# Reading the interface between a minibinder and a HicB family protein

The target is a protein of a HicB family toxin-antitoxin system from Mycobacteriales, possibly a single domain of it.

Target sequence: MNKTYEVRVTRDGRWWMVRIPELDELTQARRIGEVPRMAREAVALHLGVPVDRVAVEVTIEVADLPVSELIRAVLEHRSRAEELAKQALAESKSLARELASRDVPMRDIGEMLHLSHQRVHQLVEK

The binder is a 63-residue minibinder with two helices.

Starting sequence: MTVKRLERHLAMFERILRKIVKFLAAGPNREELLRMLAFYQREYRESEAALRRAKREEERRAA

The predicted pose of the binder on its target:
């Protein structure tokens, strides 16, 4: 099974410096999204193995900011917000249909749910 | 970008290029290694050009 190598990433001018401490290897990336590939390539070249046999775990450091932790929190909160939005949409759709079935006008449903009547019309028909 | 930083980057790219050439001679993973070679050769050329510009800029400021 493939070993996972720790990768430490820092900013140096306009480059992300990509360091693999266990192997004492160094490479670079121009864009942060390239870091995992560049790191795997550096390890693969060091070991003489195909890149697809290499796993890495990346930690990003910018000055004294715990960037990886901060990013994780942002993405987690964003994911939670997306799920809540999906739930609210589903609940709005269900309620709009129920109110329409009781002959509440679409205009009034929109005011109750804080939605445009165009949007309510979409929810009830679909 | 400073001259010292550019010189460090050139040395790094040269080491990477030497490893790629070494493994190309061994045979396996040729397509992957050729893509890597083209990429790092381009990076090296761009950094070398940037280094020449940085050295000229330092000389103009010193004069």
């Amino acid at each position: 099974m493939n070993k996972t190598y720790e990768v430490r990433v820092t900013r140096d001018g306009r480059w992300w410096m990509v360091r693999i401490p266990e192997l004492d290897e160094l490479t670079q990336a121009r864009r942060i999204g390239e870091v995992p590939r560049m790191a795997r390539e550096a390890v693969a070249l060091h070991l003489g193995v195909p890149v697809d046999r290499v796993a890495v775990e990346v930690t990003i450091e910018v000055a004294d900011l715990p960037v990886s932790e901060l990013i994780r929190a942002v993405l987690e909160h964003r994911s939670r917000a997306e799920e809540l939005a999906k739930q609210a949409l589903a609940e709005s759709k269900s309620l709009a249909r129920e109110l329409a079935s009781r002959d509440v006008p679409m205009r009034d449903i929109g005011e109750m749910l804080h939605l445009s009547h165009q949007r309510v019309h979409q929810l009830v028909e679909k | 970008m400073t001259v010292k930083r550019l010189e460090r980057h050139l040395a790094m790219f040269e080491r990477i290029l030497r490893k790629i050439v070494k493994f190309l001679a061994a045979g396996p993973n040729r397509e992957e290694l050729l893509r890597m070679l083209a990429f790092y050769q381009r990076e090296y050329r761009e950094s070398e050009a940037a280094l020449r510009r940085a050295k000229r800029e330092e000389e103009r400021r010193a004069a």

The site on the target combines strand residues (D12, W15, M17 and E25 through Q28), helical residues (R37, M38, E41, L45 and V51) and nearby loops. All structures and binding outcomes here are predictions from modeled complexes, not measurements.

Each mutant is made from the best design so far, the incumbent, and compared with it. The first incumbent is the starting design, which has no reliable placement on the target.

## 1. K19Y

Is K19Y, in the binder's first helix, predicted to be affinity-enhancing, affinity-reducing or neutral? Affinity-reducing.

A flexible, positively charged side chain gives way to a neutral aromatic one. Neither design settles into a trustworthy pose, so contacts cannot explain the decline. The starting design stays.

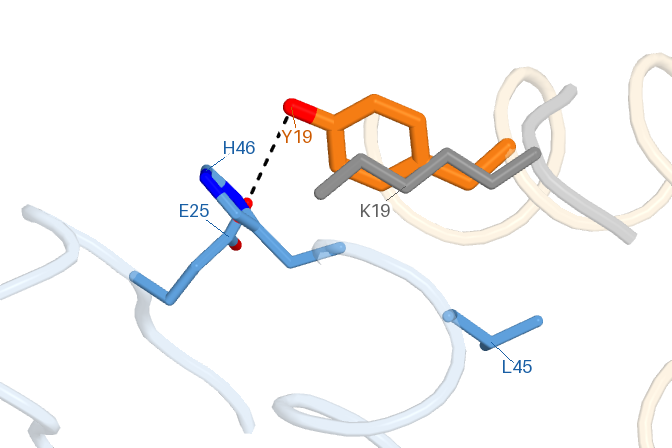
Binder K19Y beside target E25, L45 and H46, with the old side chain gray, the new one orange and target residues blue. Only one of the repeated predictions is pictured each time, with dashes for its possible hydrogen bonds; a bond that most other predictions lack is treated as absent in the text.

## 2. H9F and M36V

Do H9F in the first helix and M36V in the second make a gain-of-affinity pair? No, they reduce predicted affinity.

One substitution removes a ring's ability to form hydrogen bonds, and the other shortens a hydrophobic side chain. With the pose still uncertain and both made together, neither can be singled out. Both are dropped.

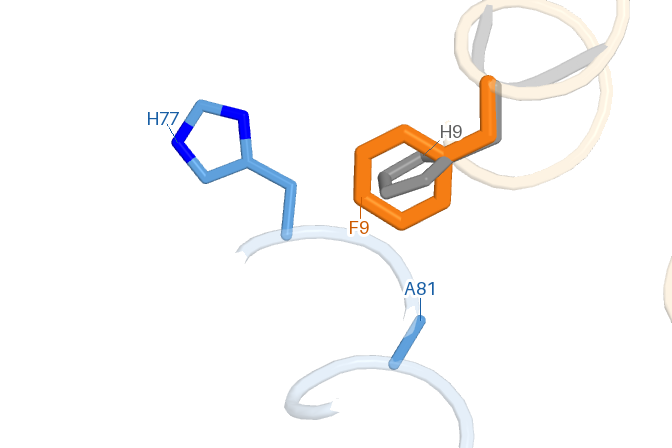
Binder H9F near target H77 and A81, with the old binder laid onto the new pose.

## 3. F13W

Does F13W, in the first helix, raise predicted binding? It does, by a large margin.

The binder now takes a well-defined position, with its W13 nestled against target W15, Q28 and M38. Tryptophan's broader ring system plausibly spans the space between the target's strands and helix better than phenylalanine can. This mutant becomes the incumbent.

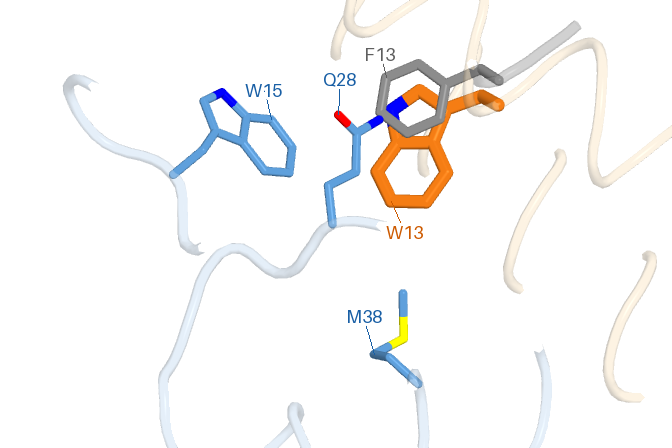
Binder F13W among target W15, Q28 and M38.

## 4. R5Y

Would you expect R5Y, early in the first helix, to enhance affinity, reduce it or be neutral? The prediction is about neutral.

Binder R5 forms a salt bridge with target D12. Tyrosine instead hydrogen-bonds to the backbone of target D12 and R14 and lies against D12, G13 and W15. Meanwhile, binder H9 gains contact with target M17 but loses its hydrogen bond to W15. The gains and losses may cancel, and R5 stays.

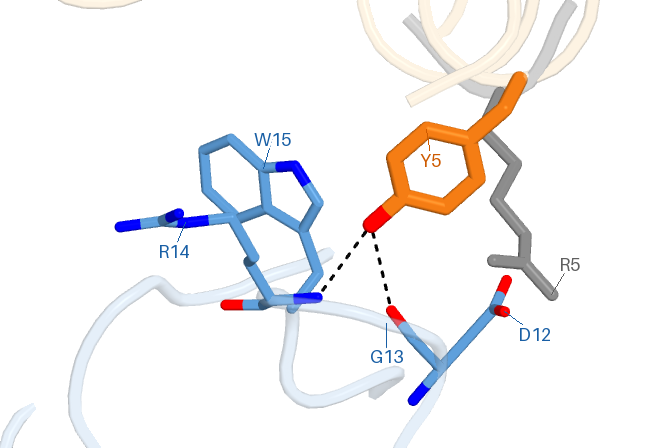
Binder R5Y with target D12, G13, R14 and W15.

## 5. R5Q and W13F

Do R5Q and W13F together bring a gain of affinity? No, predicted affinity falls steeply.

The incumbent pairs R5 with target D12 and sets W13 against target W15, Q28 and M38, whereas the mutant has no dependable pose. The return to phenylalanine is the likely main cause, since mutant 3 isolates that difference, though R5Q may contribute. Neither is kept.

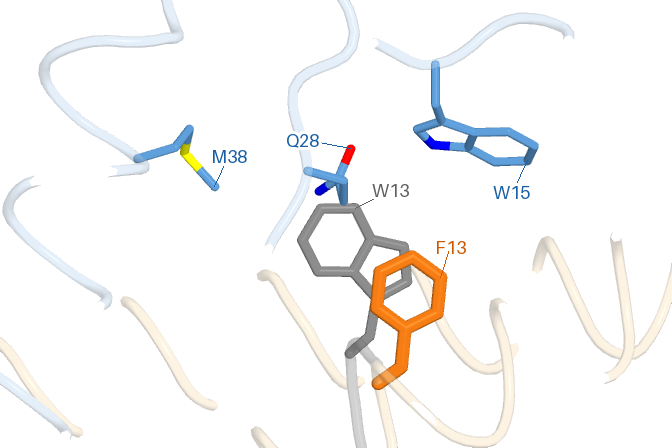
Binder W13F beside target W15, Q28 and M38.

## 6. E32S and E43A

Do E32S and E43A, both in the second helix, raise binding? They don't; they lower predicted binding sharply.

In the incumbent, E32 rests against target V51 and hydrogen-bonds to its backbone, while E43 only grazes target W15. Without these glutamates, the binder can no longer be placed with confidence. E32 has the more substantial contact to lose, but this pair cannot apportion the damage. Both glutamates stay.

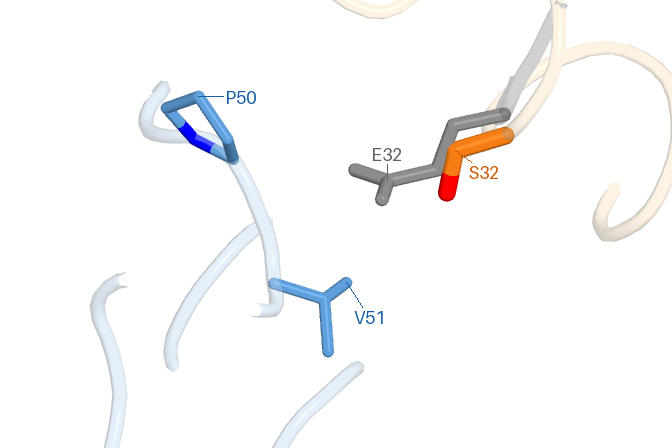
Binder E32S near target P50 and V51, with the mutant laid onto the earlier design's pose.

## 7. H9N

How would you classify H9N, in the first helix: enhancing, reducing or neutral? Roughly neutral for predicted affinity.

Binder H9 lies against target W15 and Q28 and hydrogen-bonds to both, with its backbone also bonding to Q28. Asparagine reproduces these interactions, and binder E46 gains a salt bridge with target R30. An amide can donate and accept hydrogen bonds much as histidine does, which probably explains the tolerance. The incumbent keeps H9.

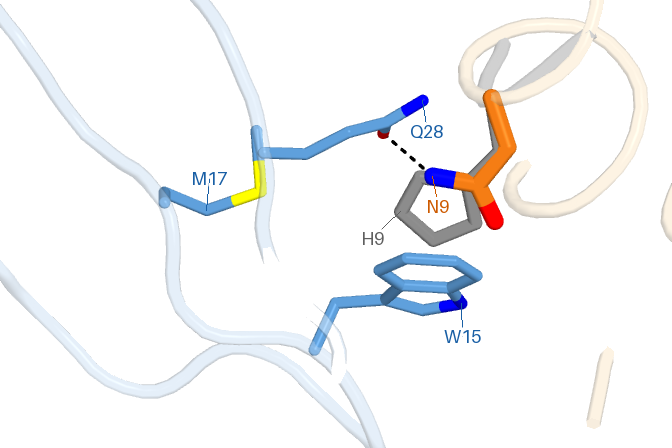
Binder H9N with target W15, M17 and Q28.

## 8. E32A

Is E32A a gain-of-affinity substitution? No, it reduces modeled affinity.

Alanine cannot make glutamate's hydrogen bond to the backbone of target V51, and it finds no lasting contact of its own. This single change suggests that E32 helps fasten the start of the second helix, and that its loss contributes to the result for mutant 6. E32 is retained.

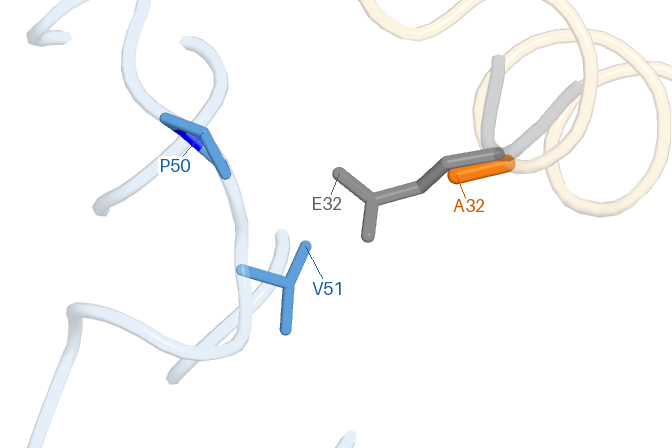
Binder E32A beside target P50 and V51.

## 9. W13H

Does W13H raise binding? It doesn't; predicted binding drops a long way.

Tryptophan's fit against target W15, Q28 and M38 gives way to an uncertain pose. Histidine is smaller and more polar, and together with the phenylalanine result this suggests that an aromatic ring alone is not enough here. W13 stays.

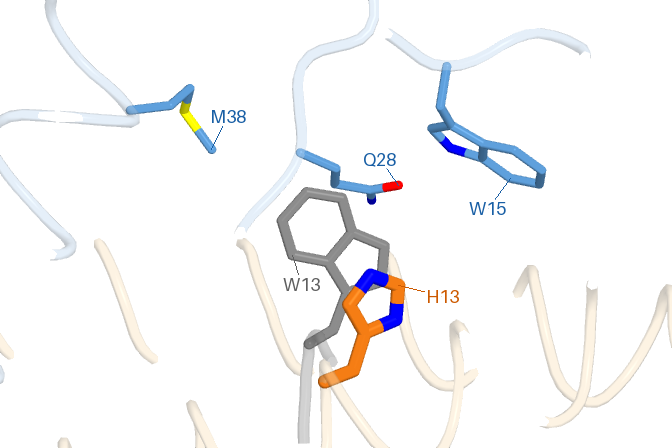
Binder W13H among target W15, Q28 and M38.

## 10. M12I

Is M12I, in the first helix, expected to enhance affinity, reduce it or leave it alone? It is predicted to enhance it.

Binder M12 touches target M17, L26, T27 and Q28. Isoleucine keeps the stretch from L26 to Q28 but loses M17, and binder R15 loses its salt bridge with target E25. The contacts alone therefore do not explain the gain. Perhaps the stiffer, branched side chain gives up less freedom when it settles on the strand. M12I joins F13W in the incumbent.

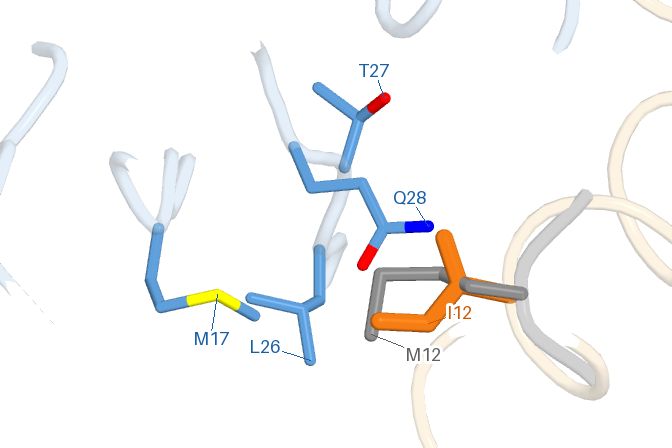
Binder M12I with target M17, L26, T27 and Q28.

## 11. R15K

Does R15K, in the first helix, bring a gain of affinity? No, computed affinity is essentially unchanged.

The incumbent's R15 hydrogen-bonds to the backbone of target L26, whereas lysine forms a salt bridge with neighboring E25. One polar interaction seems to stand in for the other, and R15 stays.

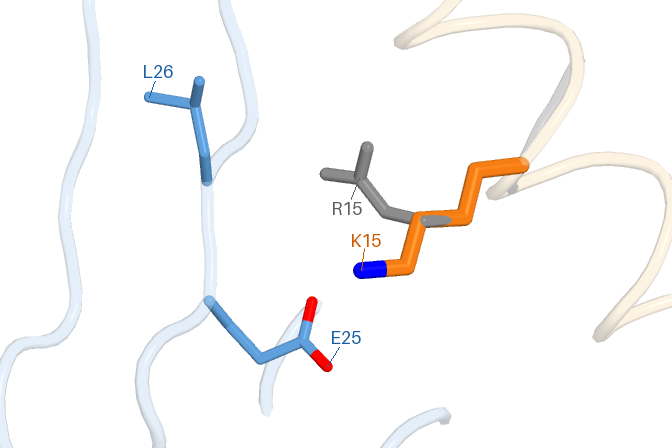
Binder R15K beside target E25 and L26.

## 12. M36I and S47N

Do M36I and S47N, both in the second helix, raise binding? They don't; they lower it in the prediction.

Binder M36 reaches target E41 and L45, but isoleucine reaches only E41. At binder position 47, asparagine leans on target W15, which serine merely brushes, and binder H9 loses its hydrogen bond to that tryptophan. Either the shorter reach or a disturbance around W15 could be responsible. Neither substitution is carried forward.

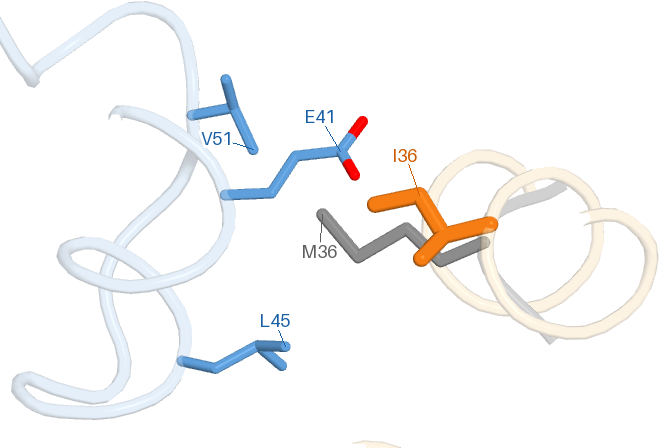
Binder M36I near target E41, L45 and V51.

## 13. R15S

Is R15S affinity-enhancing, affinity-reducing or neutral? It is predicted to be about neutral.

Serine gives up arginine's hydrogen bond to the backbone of target L26 and makes no persistent contact in return. Since lysine and serine both fare much like arginine, this position's polar contacts appear to add little. The incumbent is unchanged.

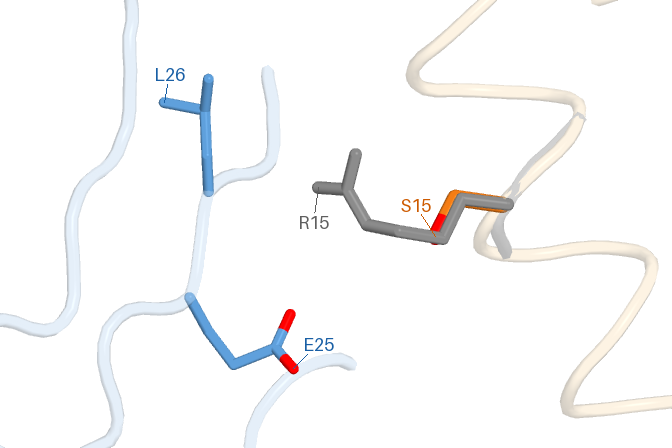
Binder R15S with target E25 and L26.

## 14. E43K

Is the charge reversal E43K a gain-of-affinity substitution? No, predicted affinity hardly moves.

In the current incumbent, E43 forms a salt bridge with target R30. Lysine pairs with target E34 instead. Having partners of either charge within reach may be why the reversal is tolerated. E43 stays.

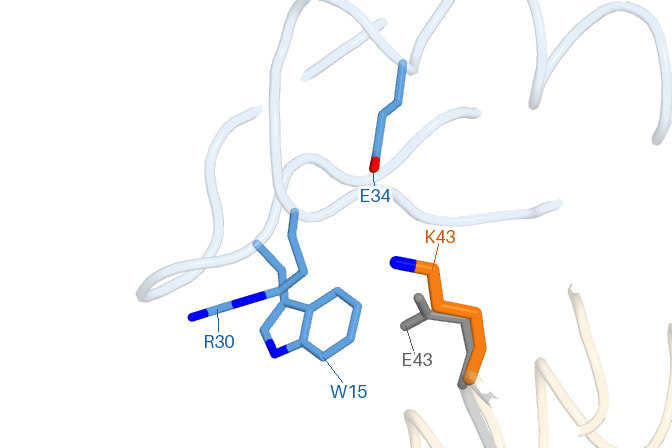
Binder E43K near target W15, R30 and E34.

## 15. W13H alongside I12

Does W13H raise binding now that its neighbor is I12? It doesn't; modeled binding is much weaker.

This time there is a pose to inspect. Histidine touches target W15 and Q28 and hydrogen-bonds to Q28, but lacks tryptophan's contact with M38. Binder H9 also loses its hydrogen bond to target W15. New contact between binder M1 and target R14, and a salt bridge from binder R15 to target E25, do not compensate. A large ring that reaches M38 seems important, and W13 remains.

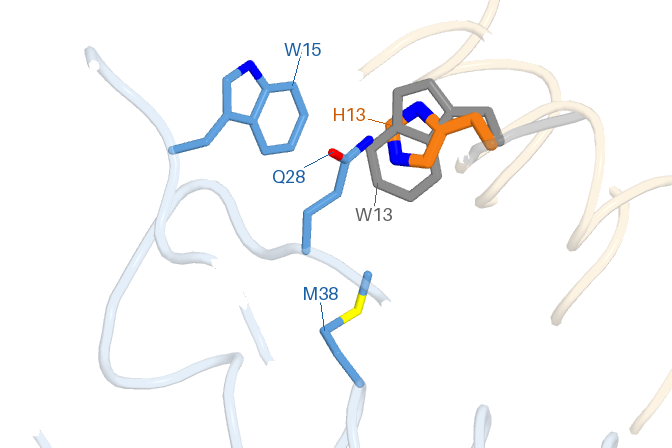
Binder W13H beside target W15, Q28 and M38.

## 16. R5H

Would you class R5H as enhancing, reducing or neutral? Close to neutral for computed affinity.

The salt bridge with target D12 disappears, and histidine holds no stable contact in its place. Tyrosine also gives up that bridge at no clear cost, so the bridge looks dispensable. With nothing gained, R5 stays.

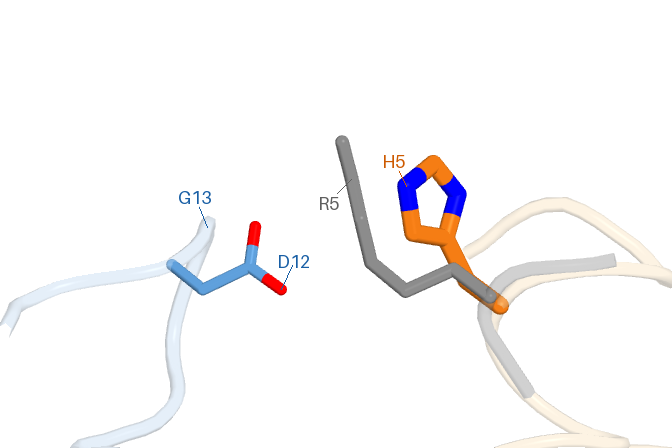
Binder R5H near target D12 and G13.

## 17. Y40F

Is Y40F, in the second helix, a gain-of-affinity substitution? No, it reduces predicted affinity.

Both rings sit against target M38, but phenylalanine lacks the hydroxyl that hydrogen-bonds to target E41. Because the hydroxyl is the only chemical difference, that bond is the likely source of tyrosine's advantage. Y40 is kept.

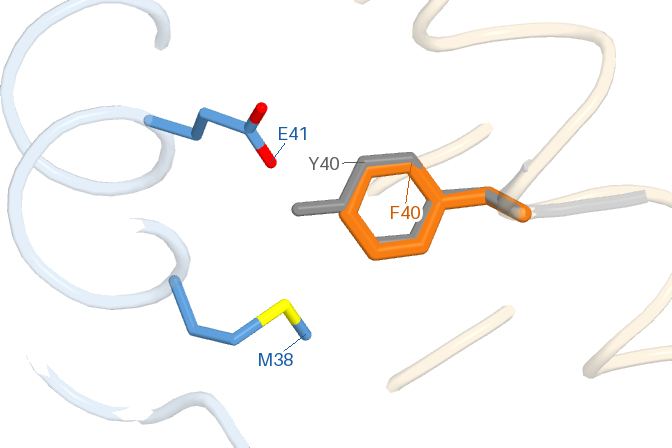
Binder Y40F with target M38 and E41.

## 18. I12D and F39Q

Do I12D in the first helix and F39Q in the second raise binding? They don't; they greatly lower predicted binding.

Aspartate keeps isoleucine's contact with target Q28 but loses L26 and T27. Binder F39 presses against target R37 and M38, whereas glutamine only skims those residues and E41. Elsewhere, binder R5 and I16 gain contact with target G13 and T27 respectively, and binder R15 pairs with target E25.

Losing hydrophobic contact on both helices probably outweighs these additions, although each substitution's share is unknown. Both are dropped.

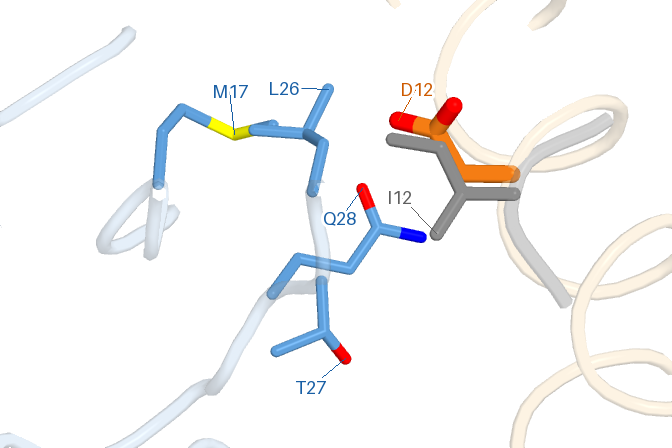
Binder I12D beside target M17, L26, T27 and Q28.

## 19. F23G and S47T

Is the combination of F23G in the first helix and S47T in the second enhancing, reducing or neutral? It is predicted to be affinity-enhancing.

Binder F23 touches target L45 and G48, while glycine makes no lasting contact. Threonine at binder position 47 only brushes target W15, as serine does. These contacts do not account for the improvement. Removing a bulky ring might let the helices seat more comfortably, but neither substitution is tested alone. Both are carried forward.

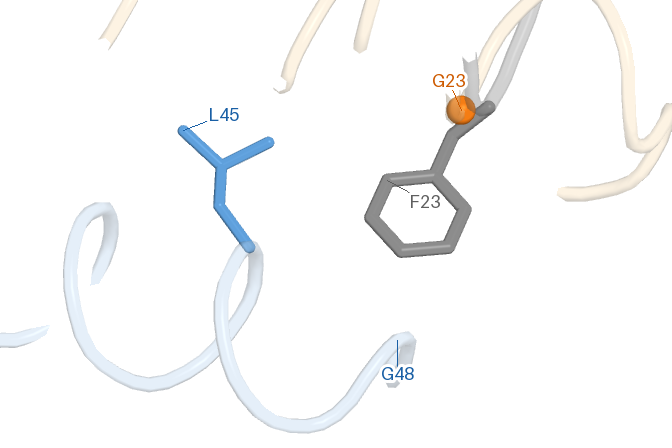
Binder F23G near target L45 and G48.

## The resulting design

Mutant 19 is the best design overall. It carries M12I, F13W, F23G and S47T, has a confidently modeled interface, and ranks far above the start in predicted binding.

Final sequence: MTVKRLERHLAIWERILRKIVKGLAAGPNREELLRMLAFYQREYRETEAALRRAKREEERRAA

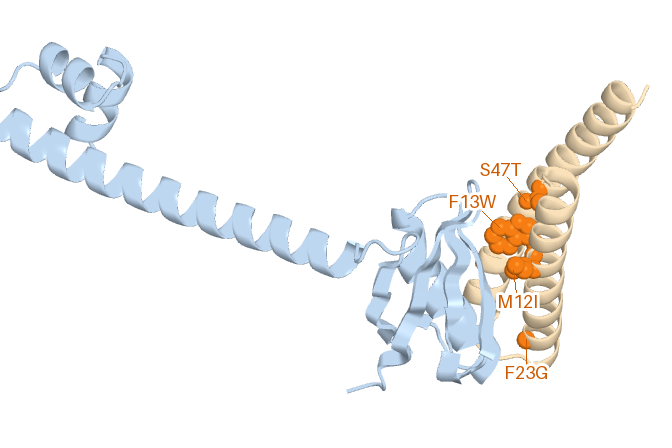
The whole final complex, with the target pale blue, the binder pale orange and side chains that differ from the start as orange spheres.

## What this target wants from a binder

The predictions most strongly favor tryptophan at binder position 13, spanning target W15, Q28 and M38. Beside it, they prefer isoleucine to methionine at position 12, against the target strand from L26 to Q28. Position 9 accepts histidine or asparagine, both able to hydrogen-bond to target W15 and Q28.

On the second helix, the predictions favor glutamate at 32 for the backbone of target V51 and tyrosine at 40 for target E41. Hydrophobic M36 and F39 on the binder also look worth keeping against the target's helix, though that evidence comes from paired substitutions. Likewise, binder G23 and T47 are favored only as a pair.

Binder positions 5, 15 and 43 tolerate the single substitutions tried, so rearranging their salt bridges is expected to offer little. The changes to avoid, according to the predictions, are a smaller ring at 13, loss of the hydrogen-bonding groups at 32 or 40, and polar replacements at 12 and 39 together.